The target is the bacterial ribonuclease VapC.

Target sequence: MIVLDTNIVSEVMRPQPSASVLAWLNQQINHHLFITSVSIAEIGYGLRVLADGQRRKLLQSRFEQFIAQGFEYRILSFDNASARVYADIMGHRKEMGCPMSFPDAQIAAITRTHNSKLATRNIKDFQFCGLDLTNPFG

Starting binder sequence: SLEELIKSYGFFFYAAVNFAFDYKKAEYLESENGTEDEEDELKIYKEEFERVKKAYEEAKAAQ

A model of the two together, with the target as the first chain:
Amino acid sequence: MIVLDTNIVSEVMRPQPSASVLAWLNQQINHHLFITSVSIAEIGYGLRVLADGQRRKLLQSRFEQFIAQGFEYRILSFDNASARVYADIMGHRKEMGCPMSFPDAQIAAITRTHNSKLATRNIKDFQFCGLDLTNPFG
Amino acid sequence: SLEELIKSYGFFFYAAVNFAFDYKKAEYLESENGTEDEEDELKIYKEEFERVKKAYEEAKAAQ
Repeated sequence: MIVLDTNIVSEVMRPQPSASVLAWLNQQINHHLFITSVSIAEIGYGLRVLADGQRRKLLQSRFEQFIAQGFEYRILSFDNASARVYADIMGHRKEMGCPMSFPDAQIAAITRTHNSKLATRNIKDFQFCGLDLTNPFG
Repeated sequence: SLEELIKSYGFFFYAAVNFAFDYKKAEYLESENGTEDEEDELKIYKEEFERVKKAYEEAKAAQ
């Protein structure tokens, strides 16, 4: 079970996505790949703030199709259990002098709650969270 | 070949092709229905997309 960080999901959506990231994703067993509702919110916001026009409209629609086709039953929520794990992660990171952004701490908490690996480009941003980390970018 | 790439990359390659098509379509629509060159490029890209989609669906059905 591998949770994809926001930047791994959004890489697929770029005009020229990394071939190595696409290869890495397709080497995984699809039903082992998960995303979080936090990443949906981050990407959805990024699309919503694009200039009003055809590009925004098409990308918003395609994003909904992409999530539905690829991750329909594999979207993990920031729920009551994750919220308690979040408090522990944020507290520990503060003690270590390494504070986290709220979205990153939420993603880390969801991932740890489900005993999953996290795929991220930003390995250092997720240190000391009790996570097994991998970087599909290399 | 493209078919070999689809078999190698699967769903995420198909998804990336979908997004690439949308970027080209947006360019065409925002350029007031585009120049003749942009319209021709979009048509070529649409044909590639349909071929990729068909190959993906066949590969998925064979699993």

All structures and binding effects described here are computed predictions rather than measurements.

The first trial, F12D/Y23F, is predicted to be severely damaging. In the starting binder, both residues sit on helix 2. F12 rests against the target's L25, N26, L33, F66 and F71, while Y23 hydrogen-bonds to the backbone of target M13 and touches target P15, R55 and L59. The variant cannot be docked reliably. Aspartate brings a charge to a mostly oily patch, and phenylalanine lacks tyrosine's hydrogen-bonding hydroxyl, so either could be responsible.

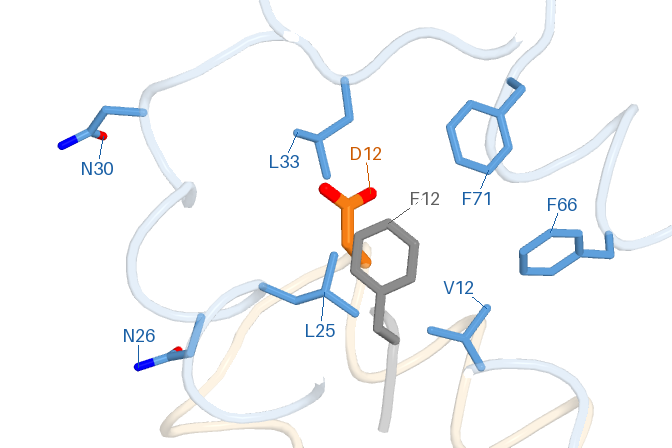
F12D, with the old side chain in gray, the new one in orange, and target residues including L25, L33, F66 and F71 in blue. The close-ups each come from a single predicted structure, whose polar contacts are dashed; the discussion ignores those that don't recur across predictions.

With F11L/F19M, predicted affinity is much lower than for the starting design. On helix 2, the binder's F11 lies against target F66, Q69 and G70, and its F19 against target M13, L59, R62, F63 and F66. No convincing complex emerges after the change. Both replacements are still hydrophobic, which suggests that ring shape or size matters at one or both positions.

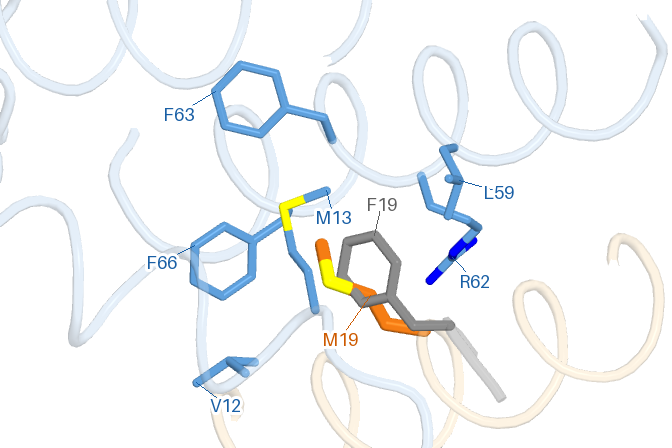
F19M among the target's M13, L59, R62, F63 and F66.

A16P/N18L, also on helix 2, is predicted to be damaging. Binder A16 originally touches target L22, and binder N18 leans on target R62; where their replacements sit is uncertain. Proline lacks the backbone NH that a helix uses for hydrogen bonding, making it a plausible culprit, though its effect cannot be separated from the leucine's.

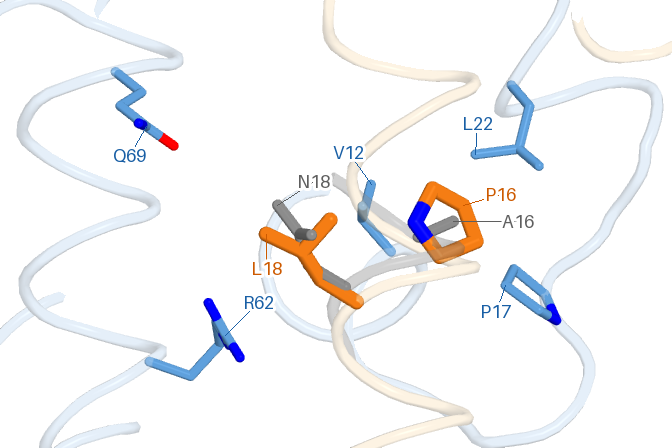
A16P/N18L, with target residues including P17, L22 and R62.

The next trial, F13D/A55E, is predicted to be advantageous. On helix 2, binder F13 only grazes target N26, whereas the aspartate forms a hydrogen bond to it. On helix 3, A55 has no consistent partner, and the glutamate just reaches target P17 and A19. Elsewhere, binder R51 gains a hydrogen bond to the backbone of target P15, while binder E30 loses one to the backbone of target R55. The new polar contacts may help, but neither substitution is tested alone. Both are carried forward in the best design so far.

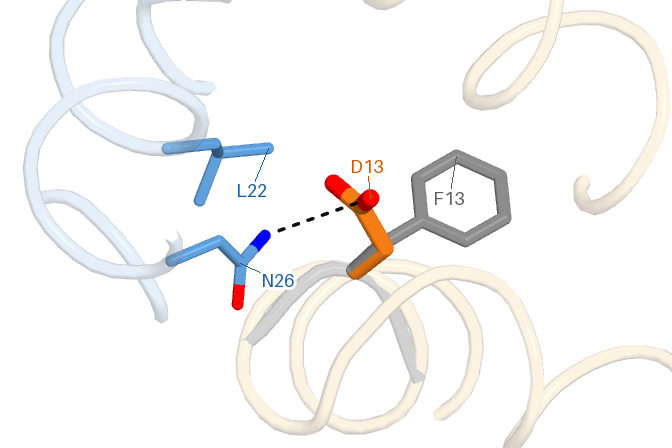
F13D beside the target's L22 and N26.

Adding A16M to that design gives much lower predicted affinity. The binder's alanine fits against target L22, and with methionine there is no longer a dependable binding arrangement. The likely reason is space: a methyl group lets helix 2 lie close to the target, while a long side chain could push the two apart.

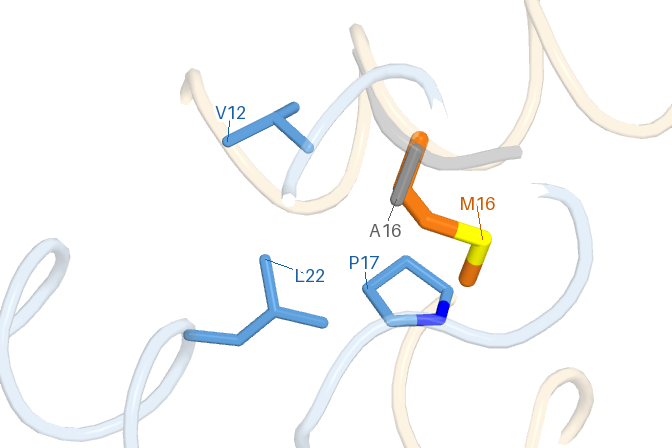
A16M near the target's V12, P17 and L22.

Predicted affinity is higher with V52L. The valine, on binder helix 3, makes only glancing contact with target L22, whereas the leucine settles against target P17. The extra carbon probably supplies the reach needed to meet proline's nonpolar ring. V52L joins F13D and A55E in the best design so far.

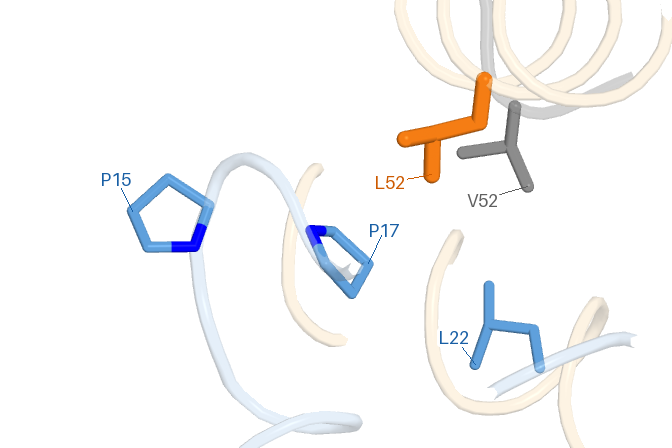
V52L with the target's P15, P17 and L22.

G10D/F19I is predicted to be strongly damaging. Binder G10, in the loop before helix 2, brushes target N26, and binder F19 occupies the patch around target M13, F63 and F66. The variant's position on the target is unresolved. Aspartate may restrict a turn that needs glycine's flexibility, or isoleucine may fail to fill the space left by the ring.

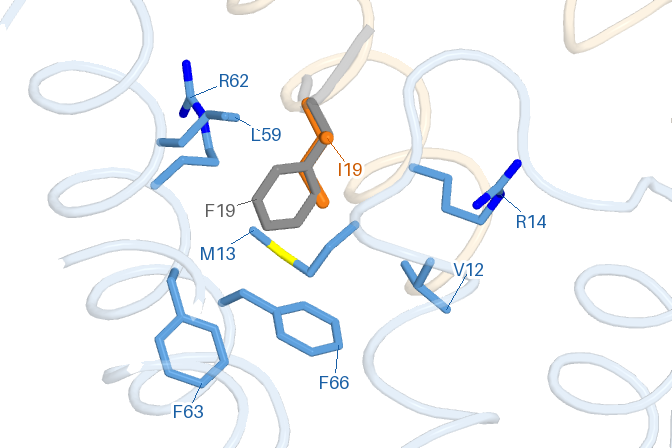
F19I surrounded by target residues including M13, L59, F63 and F66.

For A20P/R51G, predicted affinity is far lower. Beforehand, A20 on binder helix 2 lightly touches target P15, and R51 on binder helix 3 hydrogen-bonds to that residue's backbone. Afterward, no contacts can be assigned with confidence. Glycine removes the arginine side chain, and both proline and glycine tend to destabilize helices, so the trouble could lie in the binder's fold as well as at the interface.

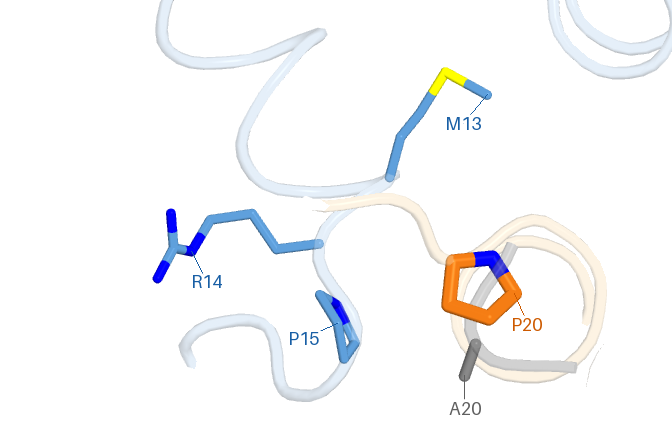
A20P next to the target's M13, R14 and P15.

The single substitution F21Y is predicted to be damaging. This helix 2 position is at the margin of the interface, where either ring only skims target R62. Tyrosine adds a hydroxyl, but the contacts do not explain why it fares worse.

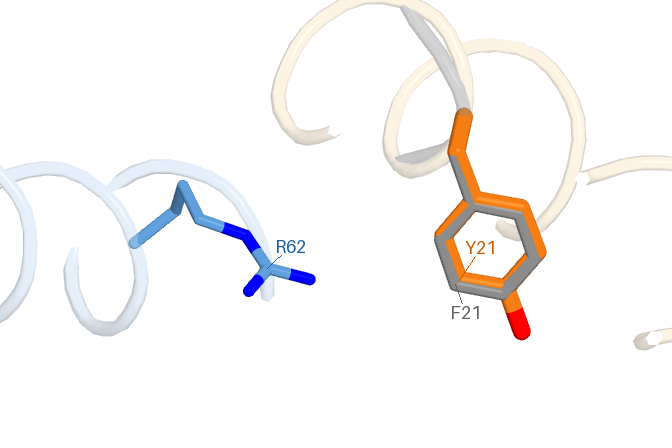
F21Y alongside the target's R62.

Y23W/K25I has lower predicted affinity than the best design so far. Tryptophan preserves what the binder's tyrosine does, hydrogen-bonding to the backbone of target M13 and contacting target P15, R55 and L59. Isoleucine, however, hardly reaches target L58, on which the lysine rests. Farther along helix 2, binder L29 and E30 lose their hold on target Q54, including the hydrogen bond from E30. The bulkier ring or the branched isoleucine may shift this end of the helix, a reminder to look beyond the substituted residues.

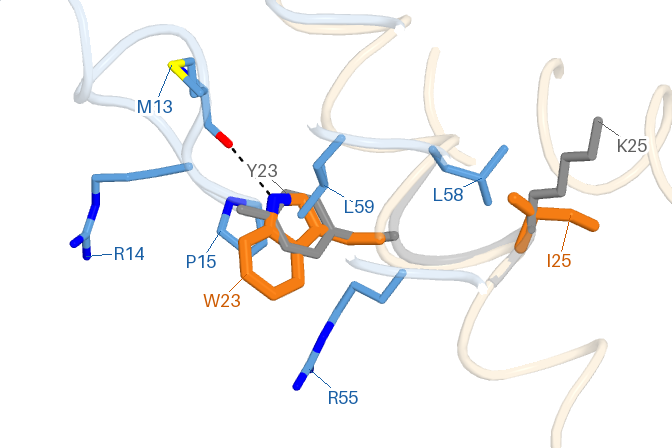
Y23W/K25I with target residues including M13, P15, R55, L58 and L59.

The pair G10P/D22M is predicted to be highly damaging. Binder G10 has only a faint contact with target N26, but binder D22, on helix 2, lies against target L58 and R62 and forms a salt bridge with the arginine. The variant yields no trustworthy bound structure. Methionine cannot pair with a positive charge, and proline stiffens the loop; either change could account for the result.

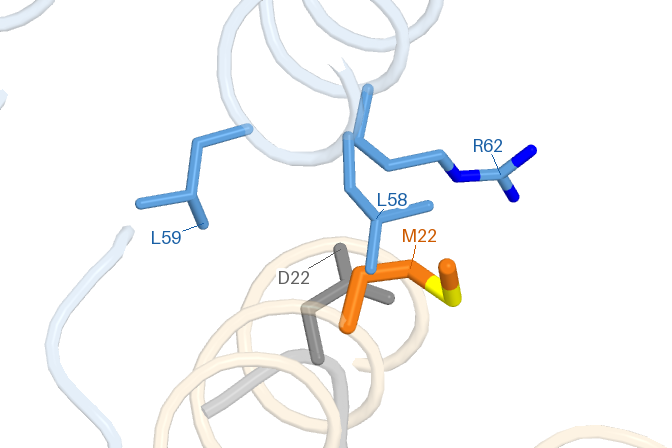
D22M facing the target's L58, L59 and R62.

F12M/F19K sharply lowers predicted affinity. The binder's F12 normally meets target L25, L33 and F71, its F19 meets target M13, L59 and F63, and both touch target F66. With the rings gone, the binder has no well-defined placement. Methionine offers no flat aromatic face, and lysine would bring a positive charge into a largely hydrophobic site beside target R62. Both look like poor matches, although their separate costs are unknown.

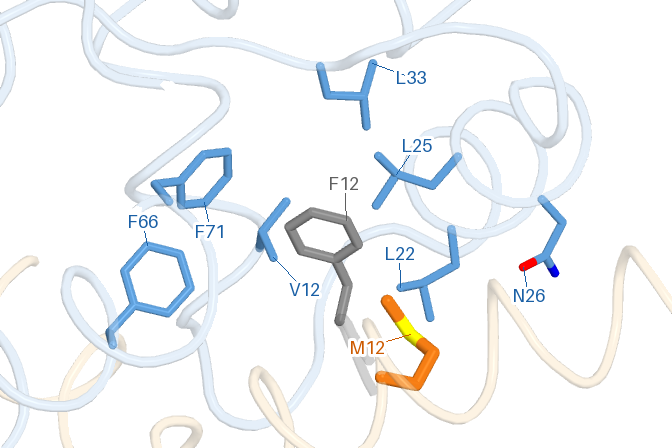
F12M amid target residues including L25, N26, L33, F66 and F71.

E30S is predicted to be damaging. The glutamate, toward the far end of binder helix 2, lies against target Q54 and hydrogen-bonds to its backbone. Serine makes no lasting contact with the target. It can form hydrogen bonds too, but appears too short to make this one.

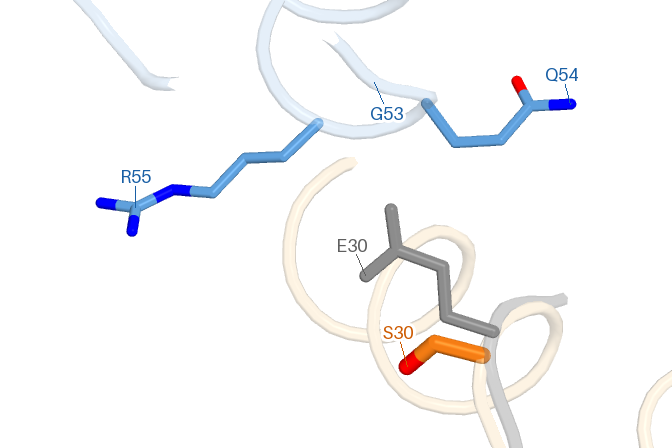
E30S near the target's G53, Q54 and R55.

With F11V, predicted affinity is lower. In the best design so far, binder F11 makes a backbone hydrogen bond to target N26 and covers target F66, Q69 and G70. Valine keeps the hydrogen bond but loses the packing. Because this substitution comes alone, it points to a contribution from the large ring that a small hydrophobic side chain cannot replace.

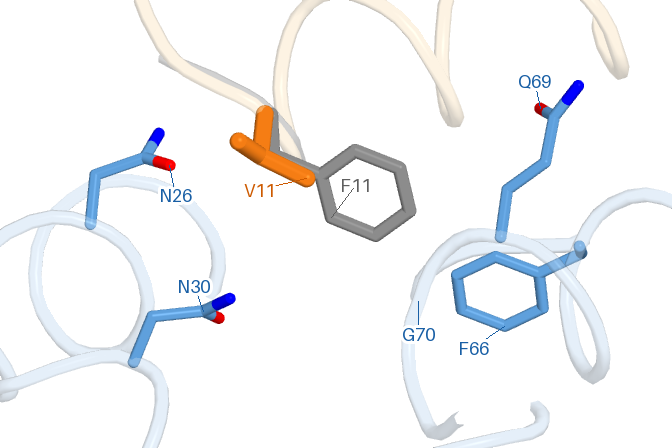
F11V with target residues including N26, F66, Q69 and G70.

D13F/K25L is predicted to be strongly advantageous. Binder position 13 returns to phenylalanine, trading its hydrogen bond to target N26 for a light touch. At binder position 25, leucine rests on target L58 as lysine did, plausibly giving it a better nonpolar partner. Other contacts appear as well: binder Y9 makes a backbone hydrogen bond to target N26, binder Y23 reaches target R14, and binder Y56 meets target L22. The gain cannot be assigned to either substitution, but the aspartate's hydrogen bond is evidently dispensable here. Both changes enter the best design so far, alongside V52L and A55E.

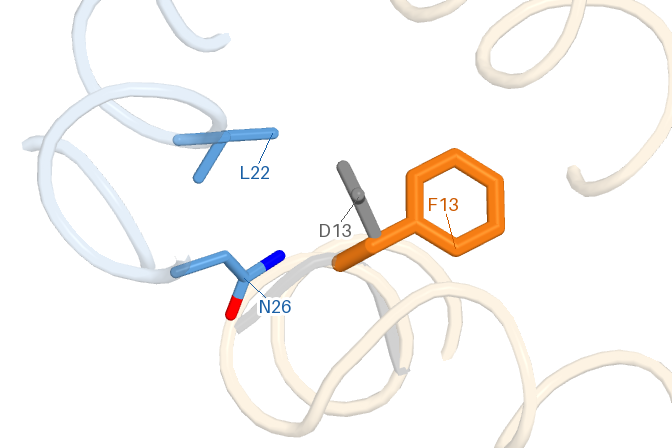
D13F beside the target's L22 and N26.

D22Y brings much lower predicted affinity. Tyrosine still touches target L58 and R62, but the salt bridge disappears. Neighboring contacts go with it: binder N18 leaves target R62, binder F19 leaves target L59, and binder L25 leaves target L58. Losing the charge while adding bulk probably unsettles the middle of the interface, a reading that also fits the earlier variant containing D22M.

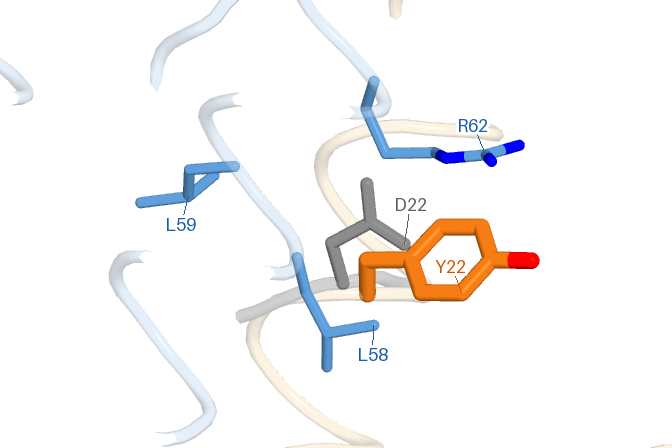
D22Y facing the target's L58, L59 and R62.

The best design overall comes from the D13F/K25L trial. It differs from the start by K25L/V52L/A55E, has a confidently modelled interface and shows much higher predicted affinity.

Final binder sequence: SLEELIKSYGFFFYAAVNFAFDYKLAEYLESENGTEDEEDELKIYKEEFERLKKEYEEAKAAQ

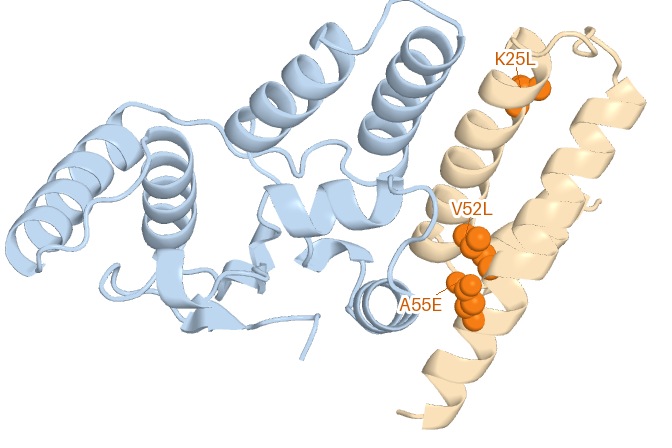
The final complex, with the target in pale blue, the binder in pale orange, and the side chains changed by K25L/V52L/A55E as orange spheres.

Against this surface of VapC, the predictions favor a binder whose helix 2 carries most of the interface. Its F11, F12 and F19 gather around target F66 and the neighboring hydrophobic residues. Every variant that replaces one of these rings fares worse, although only F11 is tested alone. Among them, binder position 16 appears to need a small side chain such as alanine against target L22.

Farther along that helix, the favored arrangement has a short, acidic D22 paired with target R62, an aromatic Y23 that hydrogen-bonds to the backbone of target M13, and an E30 long enough to reach the backbone of target Q54. On binder helix 3, leucine is preferred to valine at position 52, where it meets target P17. Binder L25, facing target L58, and binder E55 also belong to the best design, though each arrives with another substitution, and binder R51 adds a hydrogen bond to the backbone of target P15.

The predictions argue against extra bulk at binder position 16, a large neutral residue at 22, tyrosine at 21 and a short side chain at 30. With less certainty, because the evidence comes from paired substitutions, they also argue against charges in place of the core phenylalanines and prolines in or just before helix 2.